# A minibinder for a mixed polar and nonpolar site on dTTP/UTP pyrophosphatase

How can a small protein cover greasy side chains when charged groups lie among them? That is the problem posed by this site on a dTTP/UTP pyrophosphatase from Actinomycetota. Leucines and phenylalanines offer surfaces to bury, while the neighbouring carboxylates and an arginine need either water or polar partners.

Target sequence, possibly one domain of the enzyme: MRLVLASRSPRRSLLLATAGFPHDIRVSEVDESLFDGESIPDAVLRLSHLKVHSVSRKEGEVVLGADTIVVLDGSALGKPVDPSDAREMLARLSGRAHSVLTGWTAIGDRGERFGFTESRVTFRSLKTSEISSYVDEVQPFDKAGAYALQGDNGRLVADVDGSRANVMGLPLREVVDALEELGIERSAPDR

Starting binder, 64 residues: SKERDEKIFKHLSVLYYLFVKRGVRLSEKTIKVFLRDLKRLAKTNPEAKKMLKEFEEKLKKIKR

Predicted structure:
């Protein structure tokens, strides 16, 4: 059984590799639009399924896909379009808690597993200068909510309630269990 | 447009699969959007019409 990741996210790929799951990357372009009125949990499940089913799966492959949405005040925060938008998003998140939801789908010859996980993330209270420095240094334009937990080390994030791996883009415990049930064995040399 | 409707149909097909085939409980808000859009597509798309029938049958079993 071979694992295929249907995501361009370097964070998801690193999470899998570090957990002992080598994989190929195979991605098809999909419409990631949200429906007006759709709940966020339903959206992340739908989008993760869409990503997986848009990739041609071969016999003996397990395809894993995921979708992550940052939610503040009931609304999704997307990727910032420019530095001003990134600063505004970080200012809105500053000193508050928000949710990060990741939906995931894995499909193979033995069937399909899927789910979603929610984590609560609390930001420190950020000064305008801290926000500006972060945007200039990190260039967070490929990240929902204009930030990443990976490598943060307390710069923005004060606390995570729930799975930290989920905030990084993939709820590892749930996904690893699903991959093993679908026939992917953890492959790691002796540590 | 036709291209827009094809994109919408692809998304609706995923919601249909989750609800009808996998038994995922969708929110009432999601069901409302699904039915509105699928009913529109079912006027000219036979596969959408089939999906709509199955979706409504499943919904009746759940709601009582």
């Amino acid at each position: 059984m071979r694992l295929v990741l249907a995501s361009r996210s370097p964070r998801r790929s690193l999470l899998l590799a570090t957990a002992g799951f080598p994989h190929d990357i195979r991605v098809s372009e999909v419409d990631e639009s949200l429906f007006d009125g759709e709940s966020i949990p339903d959206a992340v499940l739908r989008l993760s399924h869409l990503k997986v089913h848009s990739v041609s799966r071969k016999e003996g492959e397990v395809v894993l896909g995921a979708d992550t949405i940052v939610v503040l005040d009931g609304s999704a925060l997307g990727k910032p379009v420019d530095p001003s938008d990134a600063r505004e998003m970080l200012a809105r998140l500053s000193g508050r808690a928000h949710s990060v939801l990741t939906g995931w789908t894995a499909i193979g010859d033995r069937g399909e597993r899927f789910g979603f996980t929610e984590s609560r993330v609390t930001f420190r209270s950020l000064k305008t200068s801290e926000i500006s420095s972060y945007v200039d240094e990190v260039q967070p334009f490929d990240k929902a909510g204009a930030y990443a937990l990976q490598g943060d080390n307390g710069r923005l994030v004060a606390d995570v309630d729930g799975s930290r791996a989920n905030v990084m883009g993939l709820p590892l415990r749930e996904v690893v269990d699903a991959l093993e049930e679908l026939g992917i064995e953890r492959s790691a040399p002796d540590r | 447009s036709k291209e827009r409707d094809e994109k919408i149909f692809k998304h609706l097909s995923v919601l249909y699969y989750l609800f009808v085939k996998r038994g995922v409980r969708l929110s009432e808000k999601t069901i409302k959007v699904f039915l509105r859009d699928l009913k529109r597509l079912a006027k000219t798309n036979p596969e959408a019409k089939k999906m709509l029938k199955e979706f409504e049958e499943k919904l009746k079993k759940i709601k009582r």

All structures here are models, and every verdict rests on prediction rather than measured affinity.

The binder's first helix lies across target Arg46, His49 and Leu50 and reaches Glu112 and Phe114 on the strands. The following loop and second helix meet target Asp42 and the loop bearing Phe35. Each mutant carries swaps in the binder and is compared with the current lead, the best design so far.

## The first helix and its adjoining loop

In comparison to the starting design, the binder carrying p.Lys7Arg+p.Arg22Gln+p.Ser27Asp shows a large predicted loss of affinity. No reliable bound arrangement emerges. Binder Arg22 forms a salt bridge with target Glu112, which neutral glutamine cannot reproduce. Binder Ser27 hydrogen-bonds to target Asp42, so aspartate would bring two negative charges together. Binder Lys7 only grazes target Asp31, but the three effects cannot be separated.

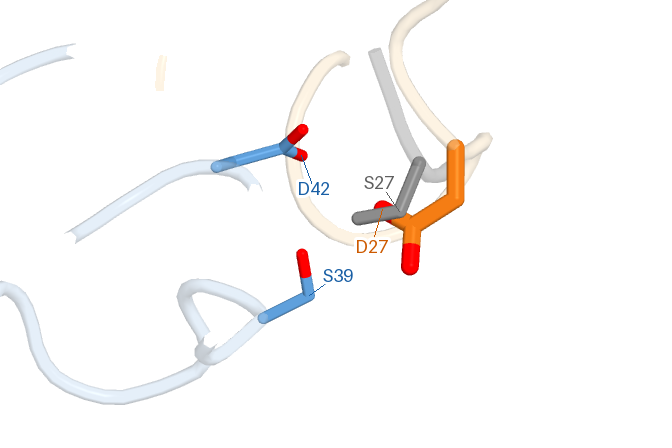
The p.Ser27Asp swap, overlaid on the earlier pose near target Ser39 and Asp42, with the old side chain gray, the new one orange and target residues blue. Dashes in these pictures mark polar contacts in a single prediction; the text follows the consensus of the predictions, so the two can differ.

Where p.Val14Phe is made, predicted affinity falls steeply. Binder Val14 nestles against target Arg46, His49 and Leu50, and with phenylalanine the model finds no dependable placement. Both side chains are nonpolar, so the likely difficulty is fitting a ring into a space suited to valine.

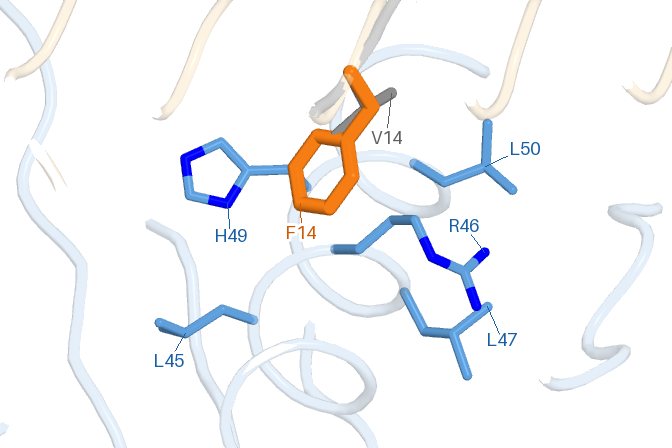
The p.Val14Phe swap, overlaid on the earlier pose beside target Arg46, His49 and Leu50.

Computed for p.Tyr17His+p.Arg22Phe+p.Val33Asn: much weaker binding. The docking becomes uncertain. Binder Tyr17 rests on target His49 and hydrogen-bonds to Glu112, which the shorter histidine may not reach, while phenylalanine at binder position 22 cannot pair with that carboxylate. Asparagine also puts a polar group where binder Val33 meets target Phe35 and Gly37. Any of these could contribute.

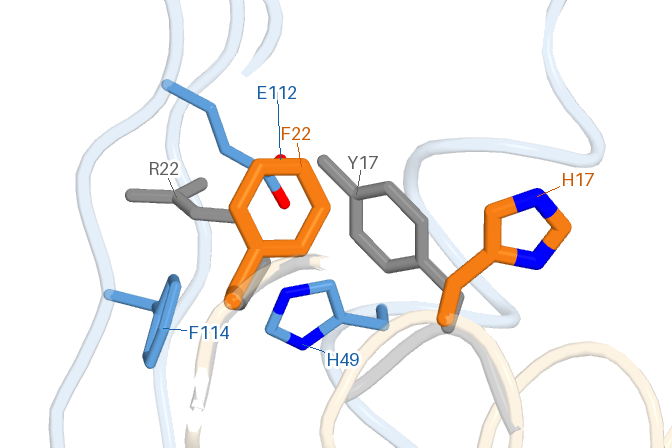
The p.Arg22Phe and p.Tyr17His swaps, overlaid on the earlier pose near target His49, Glu112 and Phe114.

Against the current lead, still the starting design, p.Lys7Glu+p.Leu12Glu+p.Leu15Asp brings a large predicted loss of affinity. No convincing complex forms. Binder Leu12 and Leu15 both cover target Phe35, and Leu15 also lies against Arg46. Carboxylates are costly to strip of water and poor covers for an aromatic ring, and binder Glu7 might additionally repel target Asp31.

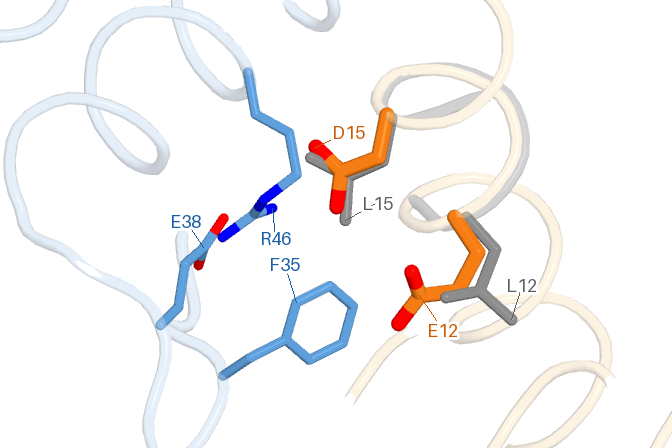
The p.Leu15Asp and p.Leu12Glu swaps, overlaid on the earlier pose near target Phe35, Glu38 and Arg46.

## The supporting helices and the edge at Glu112

Where p.Leu38Ile is made, predicted affinity climbs sharply. Neither side chain, in the binder's second helix, touches the target consistently, so direct contacts do not explain the gain. Isoleucine's different branching may adjust the binder's own packing. This mutant becomes the current lead.

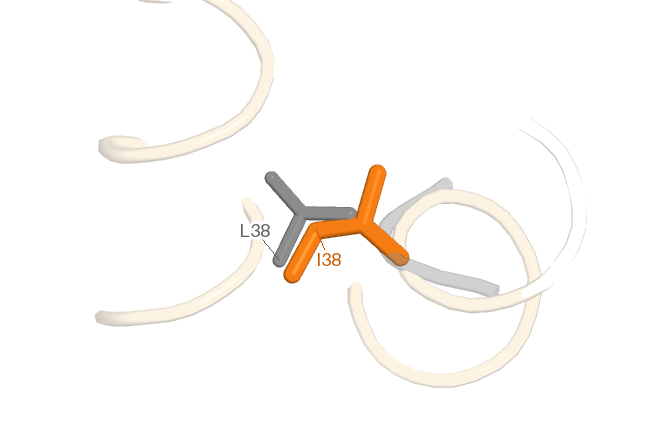
The p.Leu38Ile swap, with no target residue close enough to draw.

Computed for p.Arg22Gln: far weaker binding. Binder Gln22 still leans on target Phe114, but the salt bridge to Glu112 is gone, as is a hydrogen bond that the current lead makes between binder Ser27 and target Ser39. In this background, losing these polar links plausibly accounts for the drop.

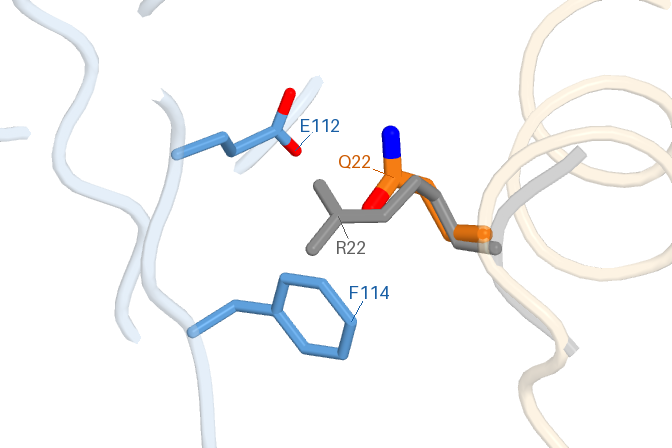
The p.Arg22Gln swap beside target Glu112 and Phe114.

In comparison to the current lead, the binder carrying p.Leu12Phe+p.Leu18Val+p.Val24Asp+p.Ser27Ala shows a large predicted loss of affinity. Its position on the target is unresolved. The swaps enlarge a side chain against target Phe35, shorten one against Leu45 and His49, and place a charge beside Phe114. Alanine also lacks the hydroxyl of binder Ser27, a residue hydrogen-bonded to target Ser39 and Asp42. No single cause can be assigned.

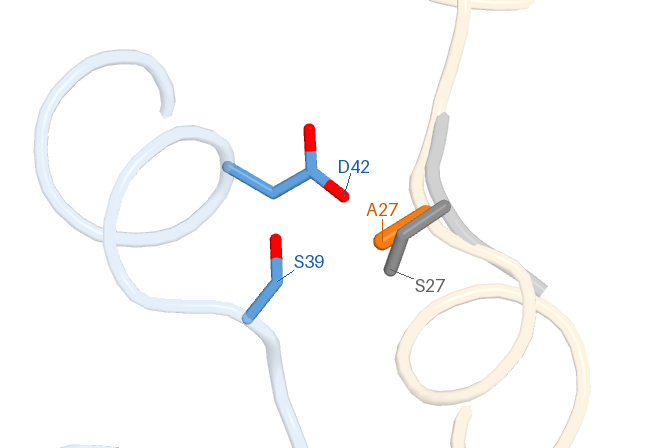
The p.Ser27Ala swap, overlaid on the earlier pose near target Ser39 and Asp42.

Where p.Leu59Tyr is made, predicted affinity declines. This position in the binder's third helix has no lasting target contact with either side chain, so the interface offers no explanation.

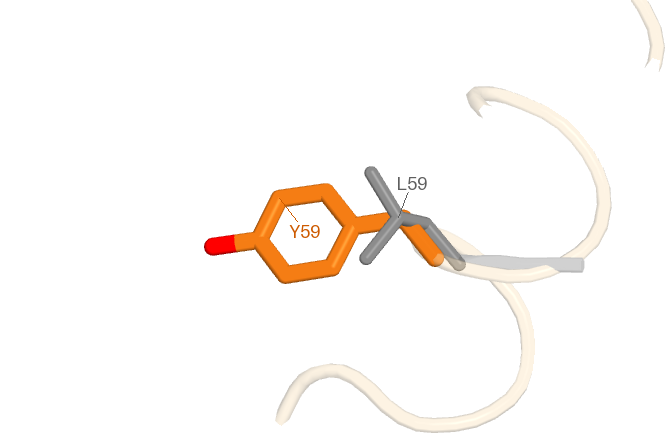
The p.Leu59Tyr swap, with no target residue within drawing range.

Computed for p.Lys7Glu+p.Arg22Phe+p.Lys29Leu: much weaker binding. The model settles on no trustworthy complex. Binder Lys7 and Lys29 merely brush target Asp31 and Gly37, whereas Arg22 holds the salt bridge to Glu112. Together the swaps remove three positive charges and add a negative one, which may suit this acidic site poorly.

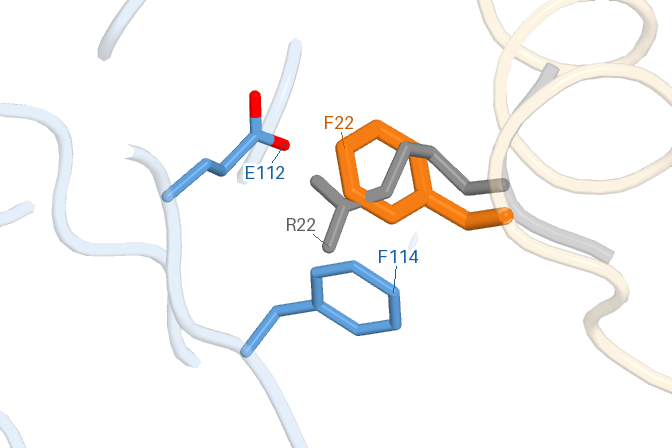
The p.Arg22Phe swap near target Glu112 and Phe114.

## Around the target's Phe35 loop and Asp42 helix

Relative to the current lead, p.Thr30Lys gives a large predicted loss of affinity. Binder Thr30 sits against target Glu38 and Asp42, hydrogen-bonding to Asp42 and the backbone of Ser39. Lysine might seem a natural partner for these acids, yet it leaves no credible docking. The spot probably needs a compact, precisely placed hydroxyl more than an opposite charge.

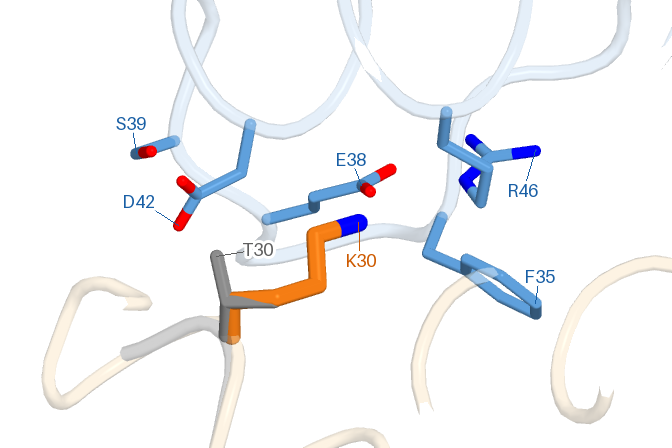
The p.Thr30Lys swap, overlaid on the earlier pose near target Glu38, Ser39 and Asp42.

Where p.Arg22Gln+p.Asp37Lys+p.Glu56Leu is made, predicted affinity rises. Binder Gln22 again gives up the salt bridge to target Glu112 while staying against Phe114. Binder Lys37 now lies on target Phe35, which aspartate scarcely reached, and Leu56 makes no steady target contact. Since p.Arg22Gln alone is strongly unfavorable, the other two swaps apparently compensate, perhaps through added packing and the removal of two negative charges, though their shares are unknown. All three pass into the current lead.

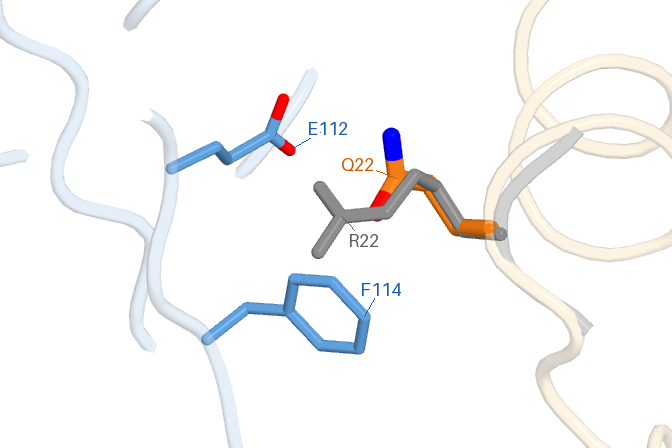
The p.Arg22Gln swap, shown with target Glu112 and Phe114.

Computed for p.Leu18Asp: far weaker binding. Binder Leu18 presses against target Leu45, and the mutant has no well-defined bound state. Aspartate probably fails to replace this hydrophobic contact while also paying to bury a charge.

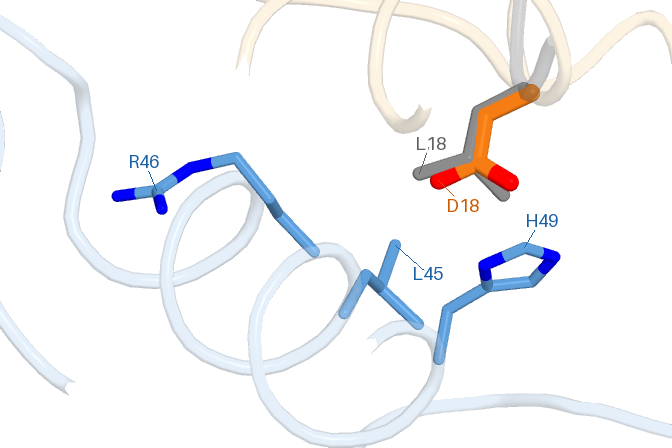
The p.Leu18Asp swap, overlaid on the earlier pose near target Leu45, Arg46 and His49.

In comparison to the current lead, the binder carrying p.Lys7Tyr+p.Ser27Gln+p.Thr30Lys shows a large predicted loss of affinity. Again the placement is unreliable. Longer side chains replace both small hydroxyl residues that engage target Ser39 and Asp42, while binder position 7 is only marginally involved. The earlier result for p.Thr30Lys alone suggests that this swap could suffice.

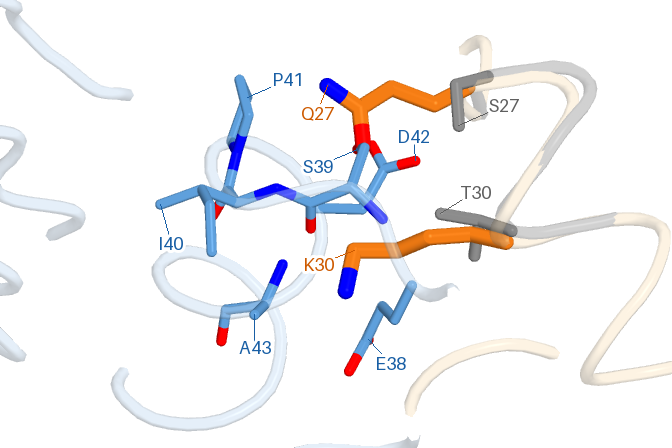
The p.Thr30Lys and p.Ser27Gln swaps, overlaid on the earlier pose near target Glu38, Ser39 and Asp42.

## The third helix and the rim of the interface

Where p.Leu59Tyr is made in the current lead, predicted affinity is roughly preserved. Binder position 59 still has no steady target contact, although binder Val14 loses its contact with target His49. The swap's earlier cost thus seems to depend on the surrounding sequence. It is not carried forward.

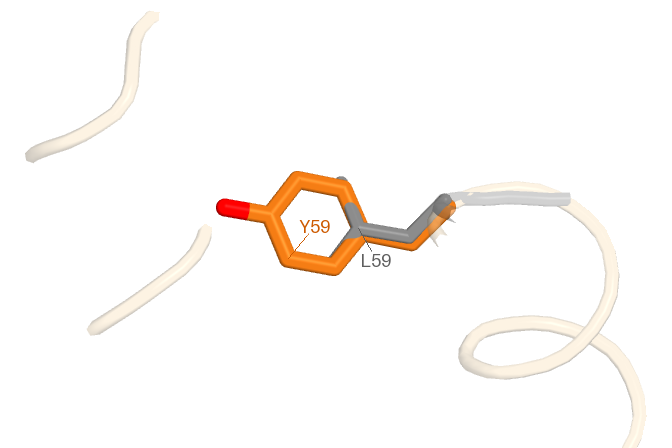
The p.Leu59Tyr swap, with no target residue near enough to appear.

Computed for p.Lys10Pro+p.Leu15Gln+p.Arg25Lys: weaker binding. Binder Pro10 retains little of lysine's contact with target Leu50, and proline may distort the helix. Binder Gln15 stays against target Phe35 and Arg46 and adds a hydrogen bond to Glu38, while position 25 still only skims target Asp42. Elsewhere, binder His11 gains contact with target Leu50, but binder Ser27 loses its bond to target Ser39. New contacts evidently need not add up to a better design.

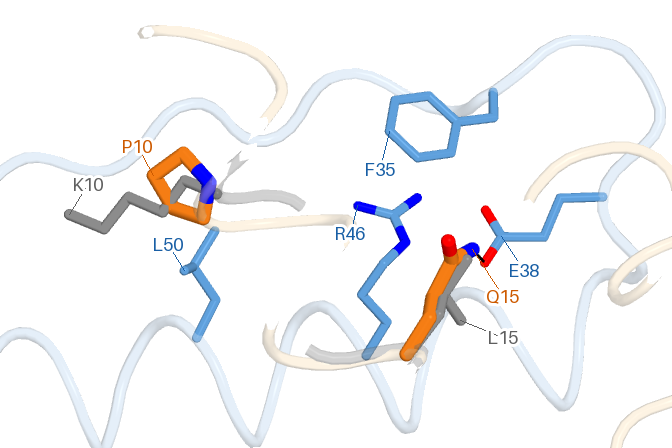
The p.Leu15Gln and p.Lys10Pro swaps near target Phe35, Glu38, Arg46 and Leu50.

Against the current lead, p.His11Arg+p.Leu12Ile+p.Val14Ala+p.Leu26Pro brings a large predicted loss of affinity. No dependable docking remains. Binder His11 hydrogen-bonds to target Asp31 and Arg46 and touches Phe35, and arginine would alter that geometry while setting like charges together. Alanine may underfill the space of binder Val14, and the other swaps reshape contacts with target Phe35 and Asp42. Their separate costs are unknown.

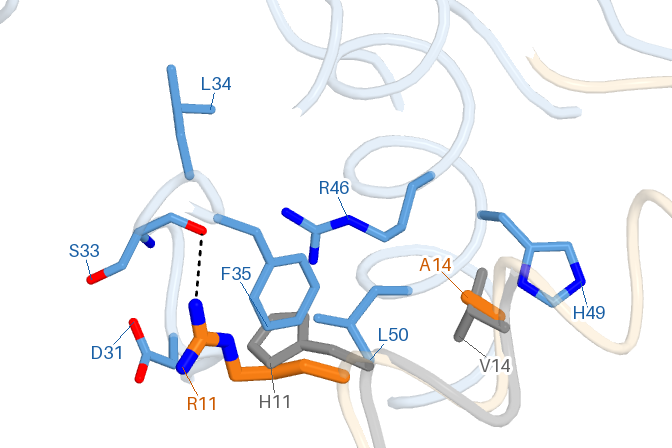
The p.His11Arg and p.Val14Ala swaps near target Asp31, Phe35, Arg46, His49 and Leu50.

Where p.Ile8Thr+p.Phe9Leu+p.Arg25Pro+p.Arg64Gln is made, predicted affinity climbs. Binder Thr8, like isoleucine, only grazes target Phe35. Binder Pro25 loses arginine's faint contact with target Asp42, and positions 9 and 64 have no steady target contact before or after. Contacts do not explain the gain, although proline might stiffen the binder's loop. All four swaps are kept.

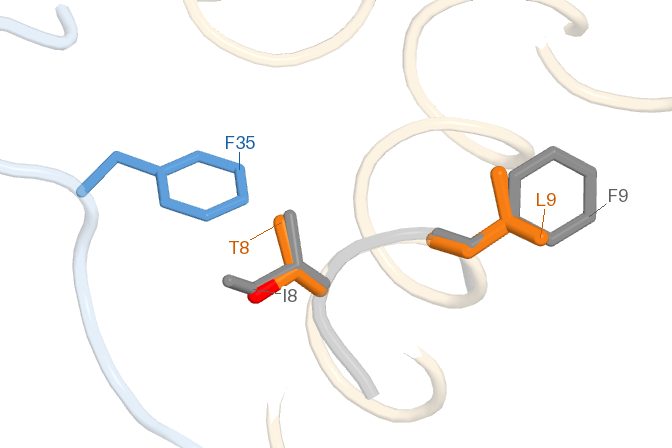
The p.Ile8Thr and p.Phe9Leu swaps, shown with target Phe35.

## What the site asks of a binder

That last mutant is the best design overall, with a confidently modelled interface and much stronger predicted binding than the start. It carries p.Ile8Thr+p.Phe9Leu+p.Arg22Gln+p.Arg25Pro+p.Asp37Lys+p.Leu38Ile+p.Glu56Leu+p.Arg64Gln.

Final binder: SKERDEKTLKHLSVLYYLFVKQGVPLSEKTIKVFLRKIKRLAKTNPEAKKMLKEFLEKLKKIKQ

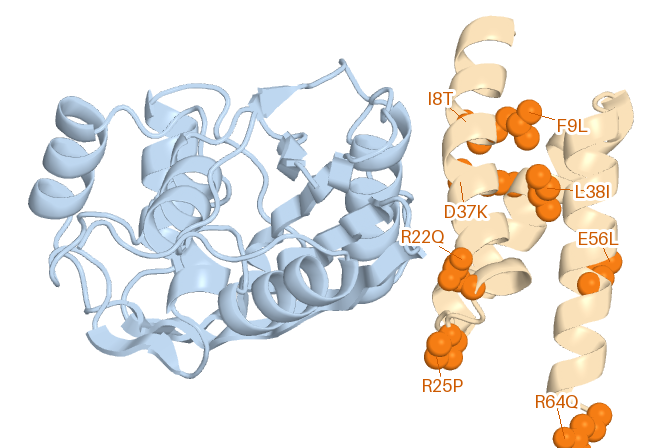
The final complex, with the target pale blue, the binder pale orange and side chains that differ from the start as orange spheres.

The predictions favor preserving the central contacts and varying their surroundings, as with isoleucine at binder position 38. Single swaps support a compact nonpolar Val14 against target Arg46 and His49, a hydrophobic Leu18 against target Leu45, and the small hydroxyl of Thr30 at target Ser39 and Asp42.

Other preferences rest on combined swaps and modelled contacts. Binder His11 and Ser27 supply short polar links to target Asp31 and Arg46, and to Ser39 and Asp42, respectively. Binder Leu12, Leu15, Val33 and Lys37 give target Phe35 a hydrocarbon cover, while binder Tyr17 reaches target Glu112 and binder Val24 meets target Phe114. The salt bridge from binder position 22 appears valuable, but dispensable alongside compensating swaps.

The predictions argue against extra bulk at binder position 14, carboxylates on the nonpolar contacts, and long side chains in place of the small hydroxyls, even when their charge complements the target's.